# Shaping a nanobody against bacterial cytidylate kinase

The target is a bacterial cytidylate kinase, an enzyme that phosphorylates cytidine monophosphate.

Target sequence: MAQTIISVSREFGSGGHVMAEKIAKDHNLKFYDRHILDEIATENNMRVEVLEKYDEKPRNAFLSRRVGTFSNSTEEILAEMQFNFIRKKADSGESFVIVGRCAETVLSGHSGLISIFVVGDELTKIDRIKTVYNLDESDAIAKIRRHDKKRKQYHNRHSSFRWGDSRYYDVCINSSKLGLERTGAALESYIKERINQMK

The binder is a nanobody, a single antibody domain of 115 residues.

Starting sequence: QVQLVESGGGLVQAGGSLRLSCAASGFTDIIIVMAWYRQAPGKEREWVAAIDYDEGEIKYADSVKGRFTISRDNAKNTVYLQMNSLKPEDTAVYYCYVRNNGHYWGQGTQVTVSA

Numbering runs sequentially along each chain and follows no antibody scheme. The site includes the target's glycine-rich loop and the helix after it (F12 to V18), a helical stretch and adjoining loop (D127 to N134), and a patch from G179 to E181. The nanobody approaches with its three variable loops, CDR1 to CDR3, and part of its framework.

All structures and outcomes here come from a prediction model, so real binding may differ. Each step mutates the baseline, the best design so far.

## Step 1: K59W

Binder K59, in CDR2, rests against target V132 and Y133. With K59W installed, the nanobody is predicted to be a far inferior binder, and no reliable pose emerges. A rigid indole may not fit where a flexible lysine does.

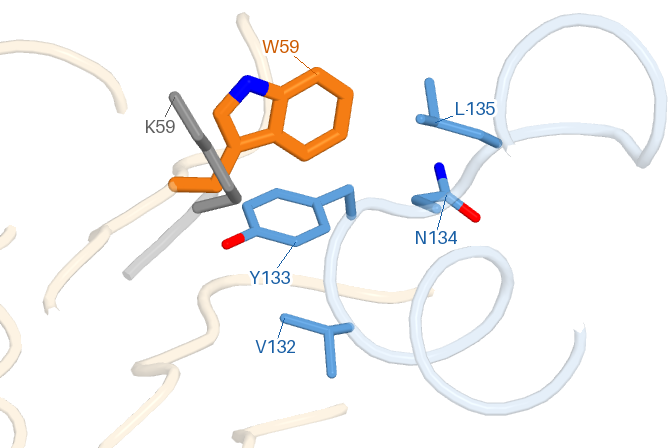
K59W beside target V132, Y133 and N134, with the old side chain gray, the new one orange and target residues blue. Each close-up shows one of several predicted models, with close polar atoms joined by dashes; a bond that most other predictions lack is treated as absent in the text.

## Step 2: D54Y

Binder D54, in CDR2, hydrogen-bonds to the backbone of target G15, G16, H17 and V18. The D54Y variant's affinity is estimated to be far below the baseline's, with no dependable pose. Backbone NH groups at the start of a helix often cradle an anion, and tyrosine probably cannot stand in for the compact carboxylate.

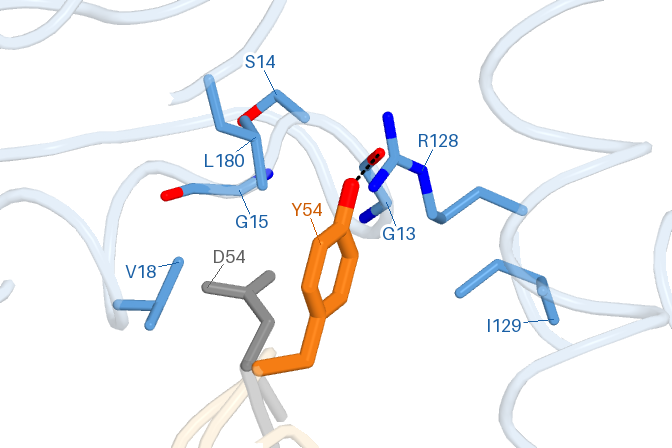
D54Y near target G13, S14, G15 and V18.

## Step 3: D54F

Phenylalanine now replaces the same backbone-bonded aspartate. With D54F, predicted affinity drops sharply, and the model again cannot place the nanobody with confidence. A bare ring would likely crowd the target's loop while leaving its NH groups without partners.

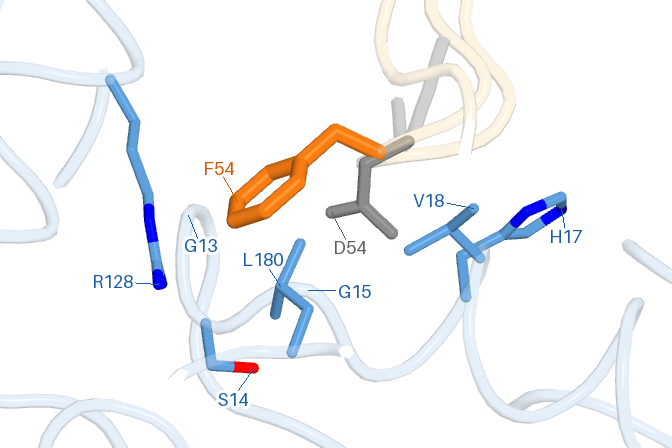
D54F near target G15, H17 and V18.

## Step 4: D54R+Y97N

Binder D54 holds the glycine-rich loop, while Y97, in CDR3, leans on target T131. Carrying both mutations, the nanobody is expected to be a much weaker binder, with no trustworthy pose. Arginine plausibly brings the wrong charge to an anion-friendly pocket, though Y97N may also contribute.

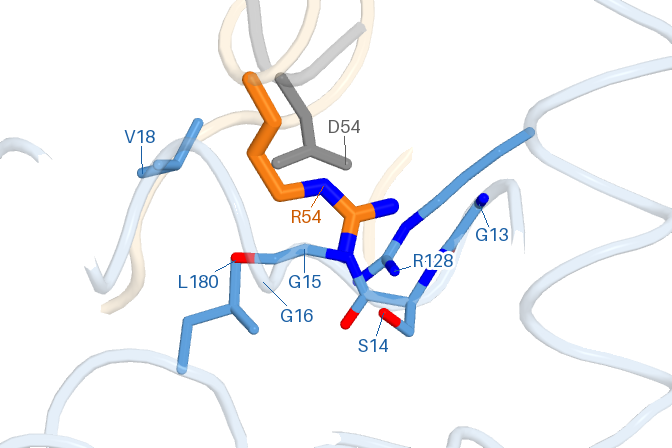
D54R overlaid on the baseline pose, near target G15, G16 and R128.

## Step 5: Y53F

Binder Y53, in CDR2, lies against target V18. Estimated affinity for Y53F falls far short of the baseline's. F53 only grazes target H17, V18 and E21, and binder D29 loses its hold on target G179 and L180, although new contacts form elsewhere. That shift may matter, but the contacts do not explain why removing one hydroxyl costs so much.

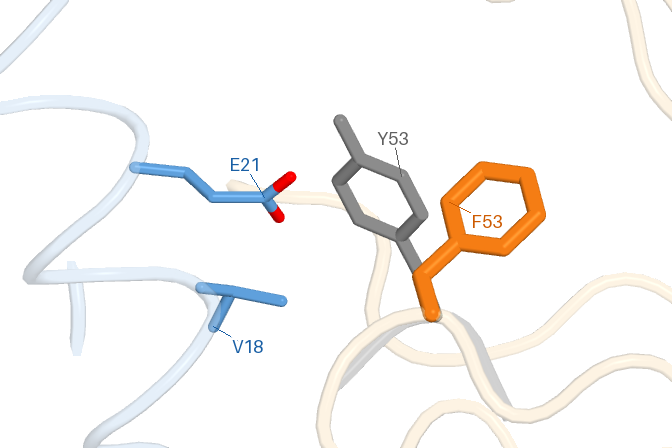
Y53F beside target V18 and E21.

## Step 6: I30M+K59L

Binder I30, in CDR1, touches target V18, L180 and E181, and K59 touches target V132 and Y133. With I30M+K59L, affinity is predicted to decrease steeply. M30 reaches further, adding target M19 and K22, while L59 keeps only Y133. Binder D29 again lets go of target G179 and L180, so the longer methionine may displace its neighbor, but neither mutation is tested alone.

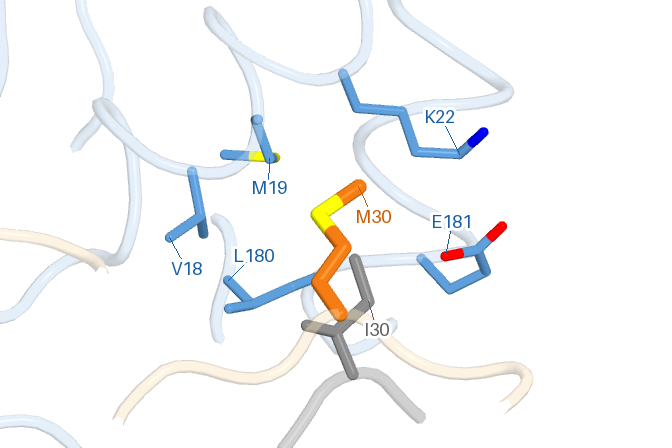
I30M among target V18, M19, K22, L180 and E181.

## Step 7: A50P

Binder A50, in CDR2, sits against target V132. With proline installed, the model expects a far poorer binder. P50 still meets V132, but binder V33 and W47 lose their contacts with target T131, and Y53 leaves target V18. Proline lacks a backbone NH and may distort the strand that positions CDR2.

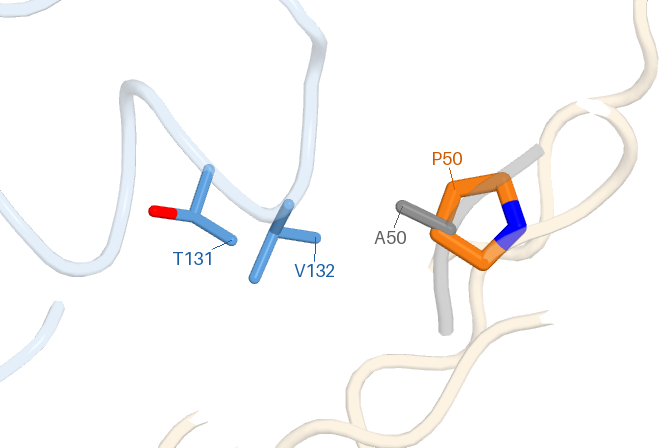
A50P beside target T131 and V132.

## Step 8: R99H

Binder R99, in CDR3, forms a salt bridge with target D127. The R99H variant's affinity is estimated to be higher, and it becomes the baseline. H99 hydrogen-bonds to D127 and nestles against it. Histidine may suit this spot because it satisfies the carboxylate with a shorter, less flexible side chain and brings less positive charge near target R128.

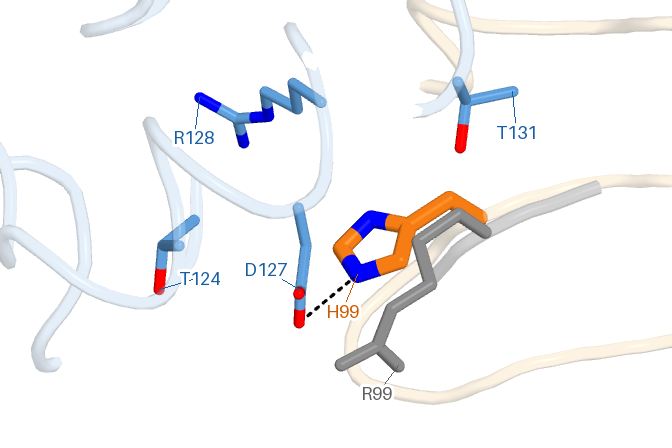
R99H near target D127, R128 and T131.

## Step 9: D54G

In the new baseline, binder D54 bonds to the backbone of target G15, H17 and V18. With D54G, predicted affinity falls a long way. G54 merely brushes H17 and V18, and binder K59 loses target V132. Glycine adds no bulk, so crowding cannot be the whole story at this position: the aspartate's hydrogen bonds themselves appear to matter.

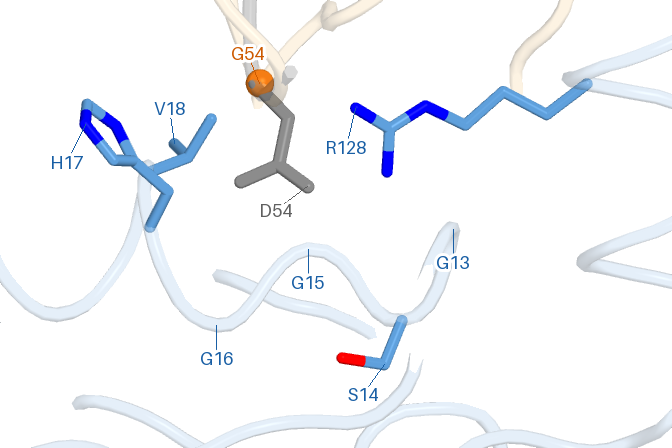
D54G facing target G13 through V18.

## Step 10: V33L+D52G

Binder V33, in CDR1, contacts target R128, T131 and V132, and D52, in CDR2, also touches V132. This pair is predicted to make a much worse binder, and the model settles on no convincing pose. Leucine may overfill the space against the helix, or glycine may loosen CDR2; the two effects cannot be separated.

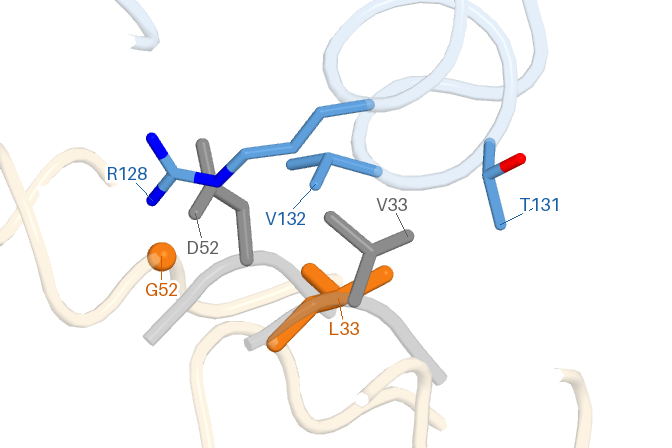
V33L and D52G near target R128, T131 and V132.

## Step 11: A50I+H99Y

Binder A50 touches target V132, and H99 hydrogen-bonds to target D127. The variant's computed affinity is far lower than the baseline's. I50 keeps V132, and Y99 keeps the D127 bond while also meeting target R128 and T131. However, binder V33 loses R128 and T131, and W47 loses its bond to T131. Either larger side chain could be nudging the helix away.

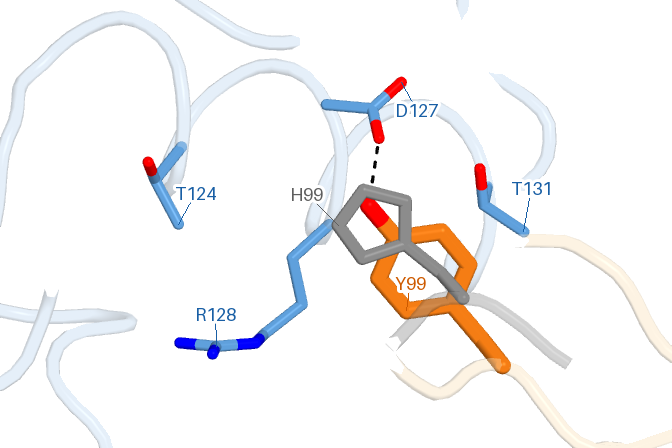
H99Y near target D127, R128 and T131.

## Step 12: I32L

Binder I32, in CDR1, rests on target L180. With I32L, affinity is expected to stay about the same, so the baseline keeps isoleucine. L32 touches target V18 and R128 as well as L180. The position seems to accept either hydrophobic shape, and extra contacts need not bring a gain.

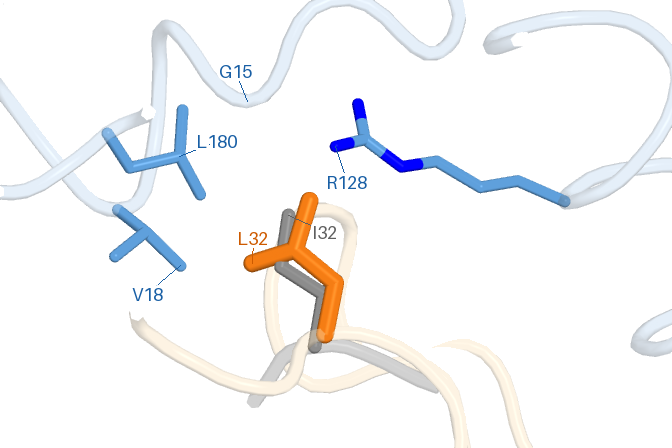
I32L among target V18, R128 and L180.

## Step 13: V33A+G56I

Binder V33 lies against target R128, T131 and V132, while G56, in CDR2, makes no lasting contact. With both mutations installed, the nanobody is predicted to be a superior binder, and it becomes the baseline. A33 touches only V132, and I56 gains target H17 and H35. In the framework, binder Y37 now bonds to the backbone of target T131, and W47 moves its backbone bond from T131 to V132. The smaller alanine may let the helix settle while isoleucine covers new surface, but the credit belongs to the pair.

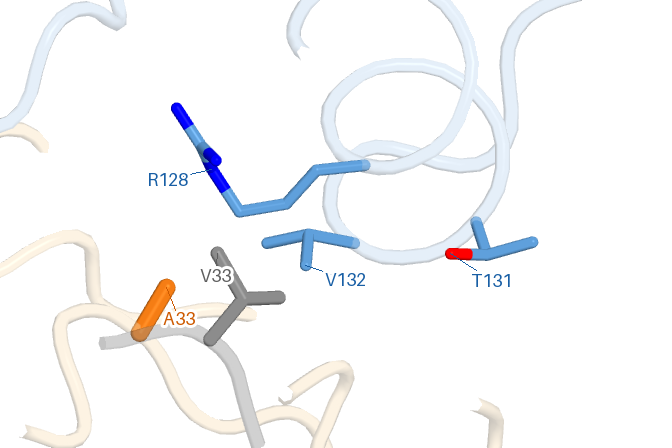
V33A beside target R128, T131 and V132.

## Step 14: D54N+E55F

Binder D54 bonds to the glycine-rich loop. Its neighbor E55 touches target F12, bonds to the backbone of G13 and forms a salt bridge with R151. Affinity for D54N+E55F is estimated to be far below the baseline's, with no reliable pose. Both negative charges disappear from a region that seems suited to anions, and either loss could be responsible.

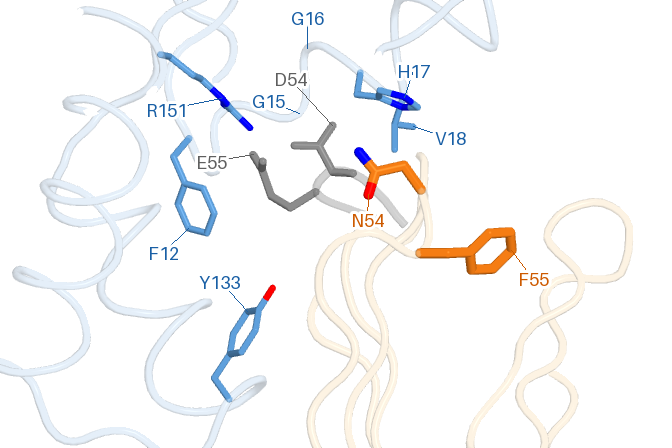
D54N and E55F overlaid on the baseline pose, near target F12, G15, H17 and R151.

## Step 15: D54S+H99R

Binder D54 grips the backbone of target G15 to V18, and H99 contacts target D127 and R128. With D54S+H99R, affinity is predicted to plunge, and the pose becomes uncertain. The starting design docks with R99, so suspicion falls mainly on serine, whose lone hydroxyl probably cannot replace a carboxylate.

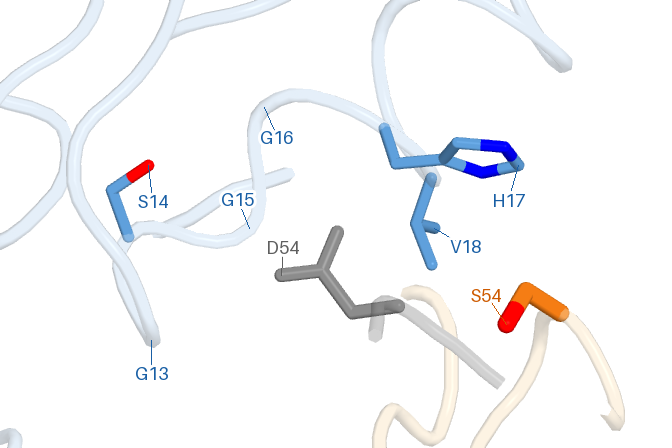
D54S overlaid on the baseline pose, facing target G13 through V18.

## Step 16: Y53W+I58T

Binder Y53 now only skims target H17, V18 and E21, and I58, also in CDR2, has no consistent contact. With this pair installed, the model predicts a better binder, which becomes the baseline. W53 remains just as peripheral, and T58 gains no steady partner. Elsewhere, binder A35 and Y97 gain target V132 and Y37 settles against T131, while a few other contacts lapse. The benefit may be indirect, through the shape of CDR2, but the contacts leave it unexplained.

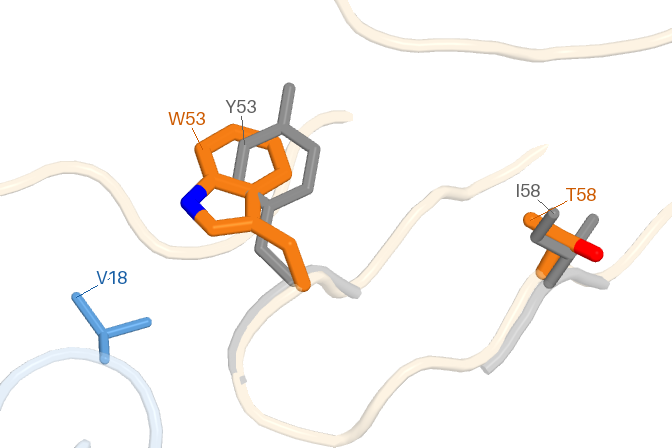
Y53W and I58T, with target V18.

## Step 17: M34V+Y97D

Binder M34, in CDR1, lightly touches target V132, while Y97 covers T131 and V132. The variant's estimated affinity is much lower than the baseline's. Neither new residue holds a steady contact, and binder D29 loses its bond to target L180 and sits near the like-charged E181. Replacing an aromatic ring with a charge probably spoils packing against the helix, though M34V could also disturb the nanobody's core.

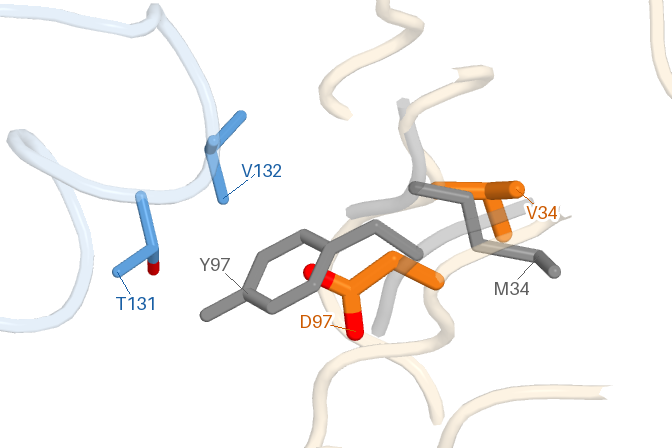
Y97D and M34V near target T131 and V132.

## Step 18: D29F+H103Y

Binder D29, in CDR1, touches target G179 and bonds to the backbone of L180 and E181. Binder H103, in CDR3, bonds to target D127. With D29F+H103Y, affinity is expected to decrease greatly. Y103 preserves the D127 bond, but F29 finds no stable partner, and binder I30 loses target E181. The missing aspartate bonds are the likelier cause, although neither mutation is isolated.

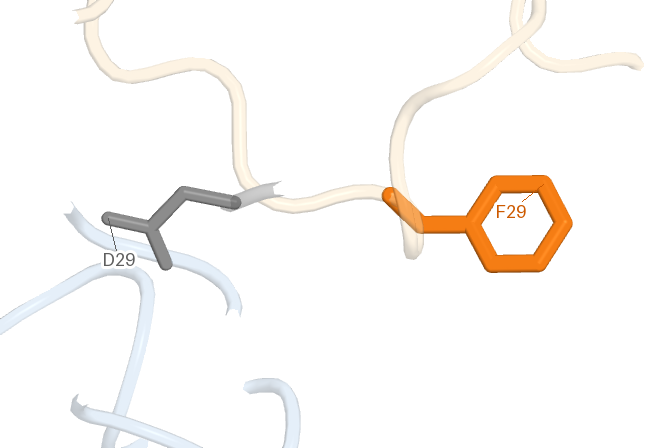
D29F with the earlier binder overlaid on the new pose, where no target residue is near enough to be drawn.

## The resulting design

The best design is the baseline from step 16, carrying V33A+Y53W+G56I+I58T+R99H. It is predicted to bind far better than the starting nanobody, with a confidently modelled interface.

Final sequence: QVQLVESGGGLVQAGGSLRLSCAASGFTDIIIAMAWYRQAPGKEREWVAAIDWDEIETKYADSVKGRFTISRDNAKNTVYLQMNSLKPEDTAVYYCYVHNNGHYWGQGTQVTVSA

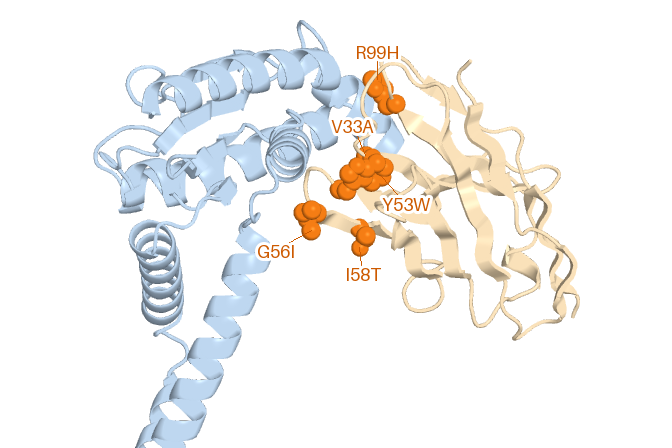
The whole final complex, with the target pale blue, the binder pale orange and side chains that differ from the start as orange spheres.

## What this target wants from a binder

Above all, the predictions favor aspartate at binder position 54, bonded to the target backbone around G15 to V18. Every replacement tried, alone or paired, fares far worse. They also favor keeping binder E55, which pairs with target R151, and D29, which bonds to the backbone of target L180 and E181, although the evidence for these two comes from paired mutations.

Around target T131 and V132, the modelled interface favors small side chains at binder positions 33 and 50, flanked by the aromatic Y37, W47 and Y97. Histidine at binder 99 suits target D127, and binder D52, E57 and K59 gather around target Y133. Hydrophobic residues fill the rest: binder I30 against target L180, isoleucine or leucine at 32 near target V18, and I56 against target H17 and H35. Binder W53 and T58 are favored as a pair, for unclear reasons.

The predictions argue against removing the anchoring carboxylates, and against proline at binder 50, phenylalanine at 53 and tryptophan at 59. More tentatively, they disfavor added bulk at 30, 33 or 50 and small polar residues at 97. A mutation that adds contacts of its own can still lower predicted affinity, so check what happens to the anchors around it.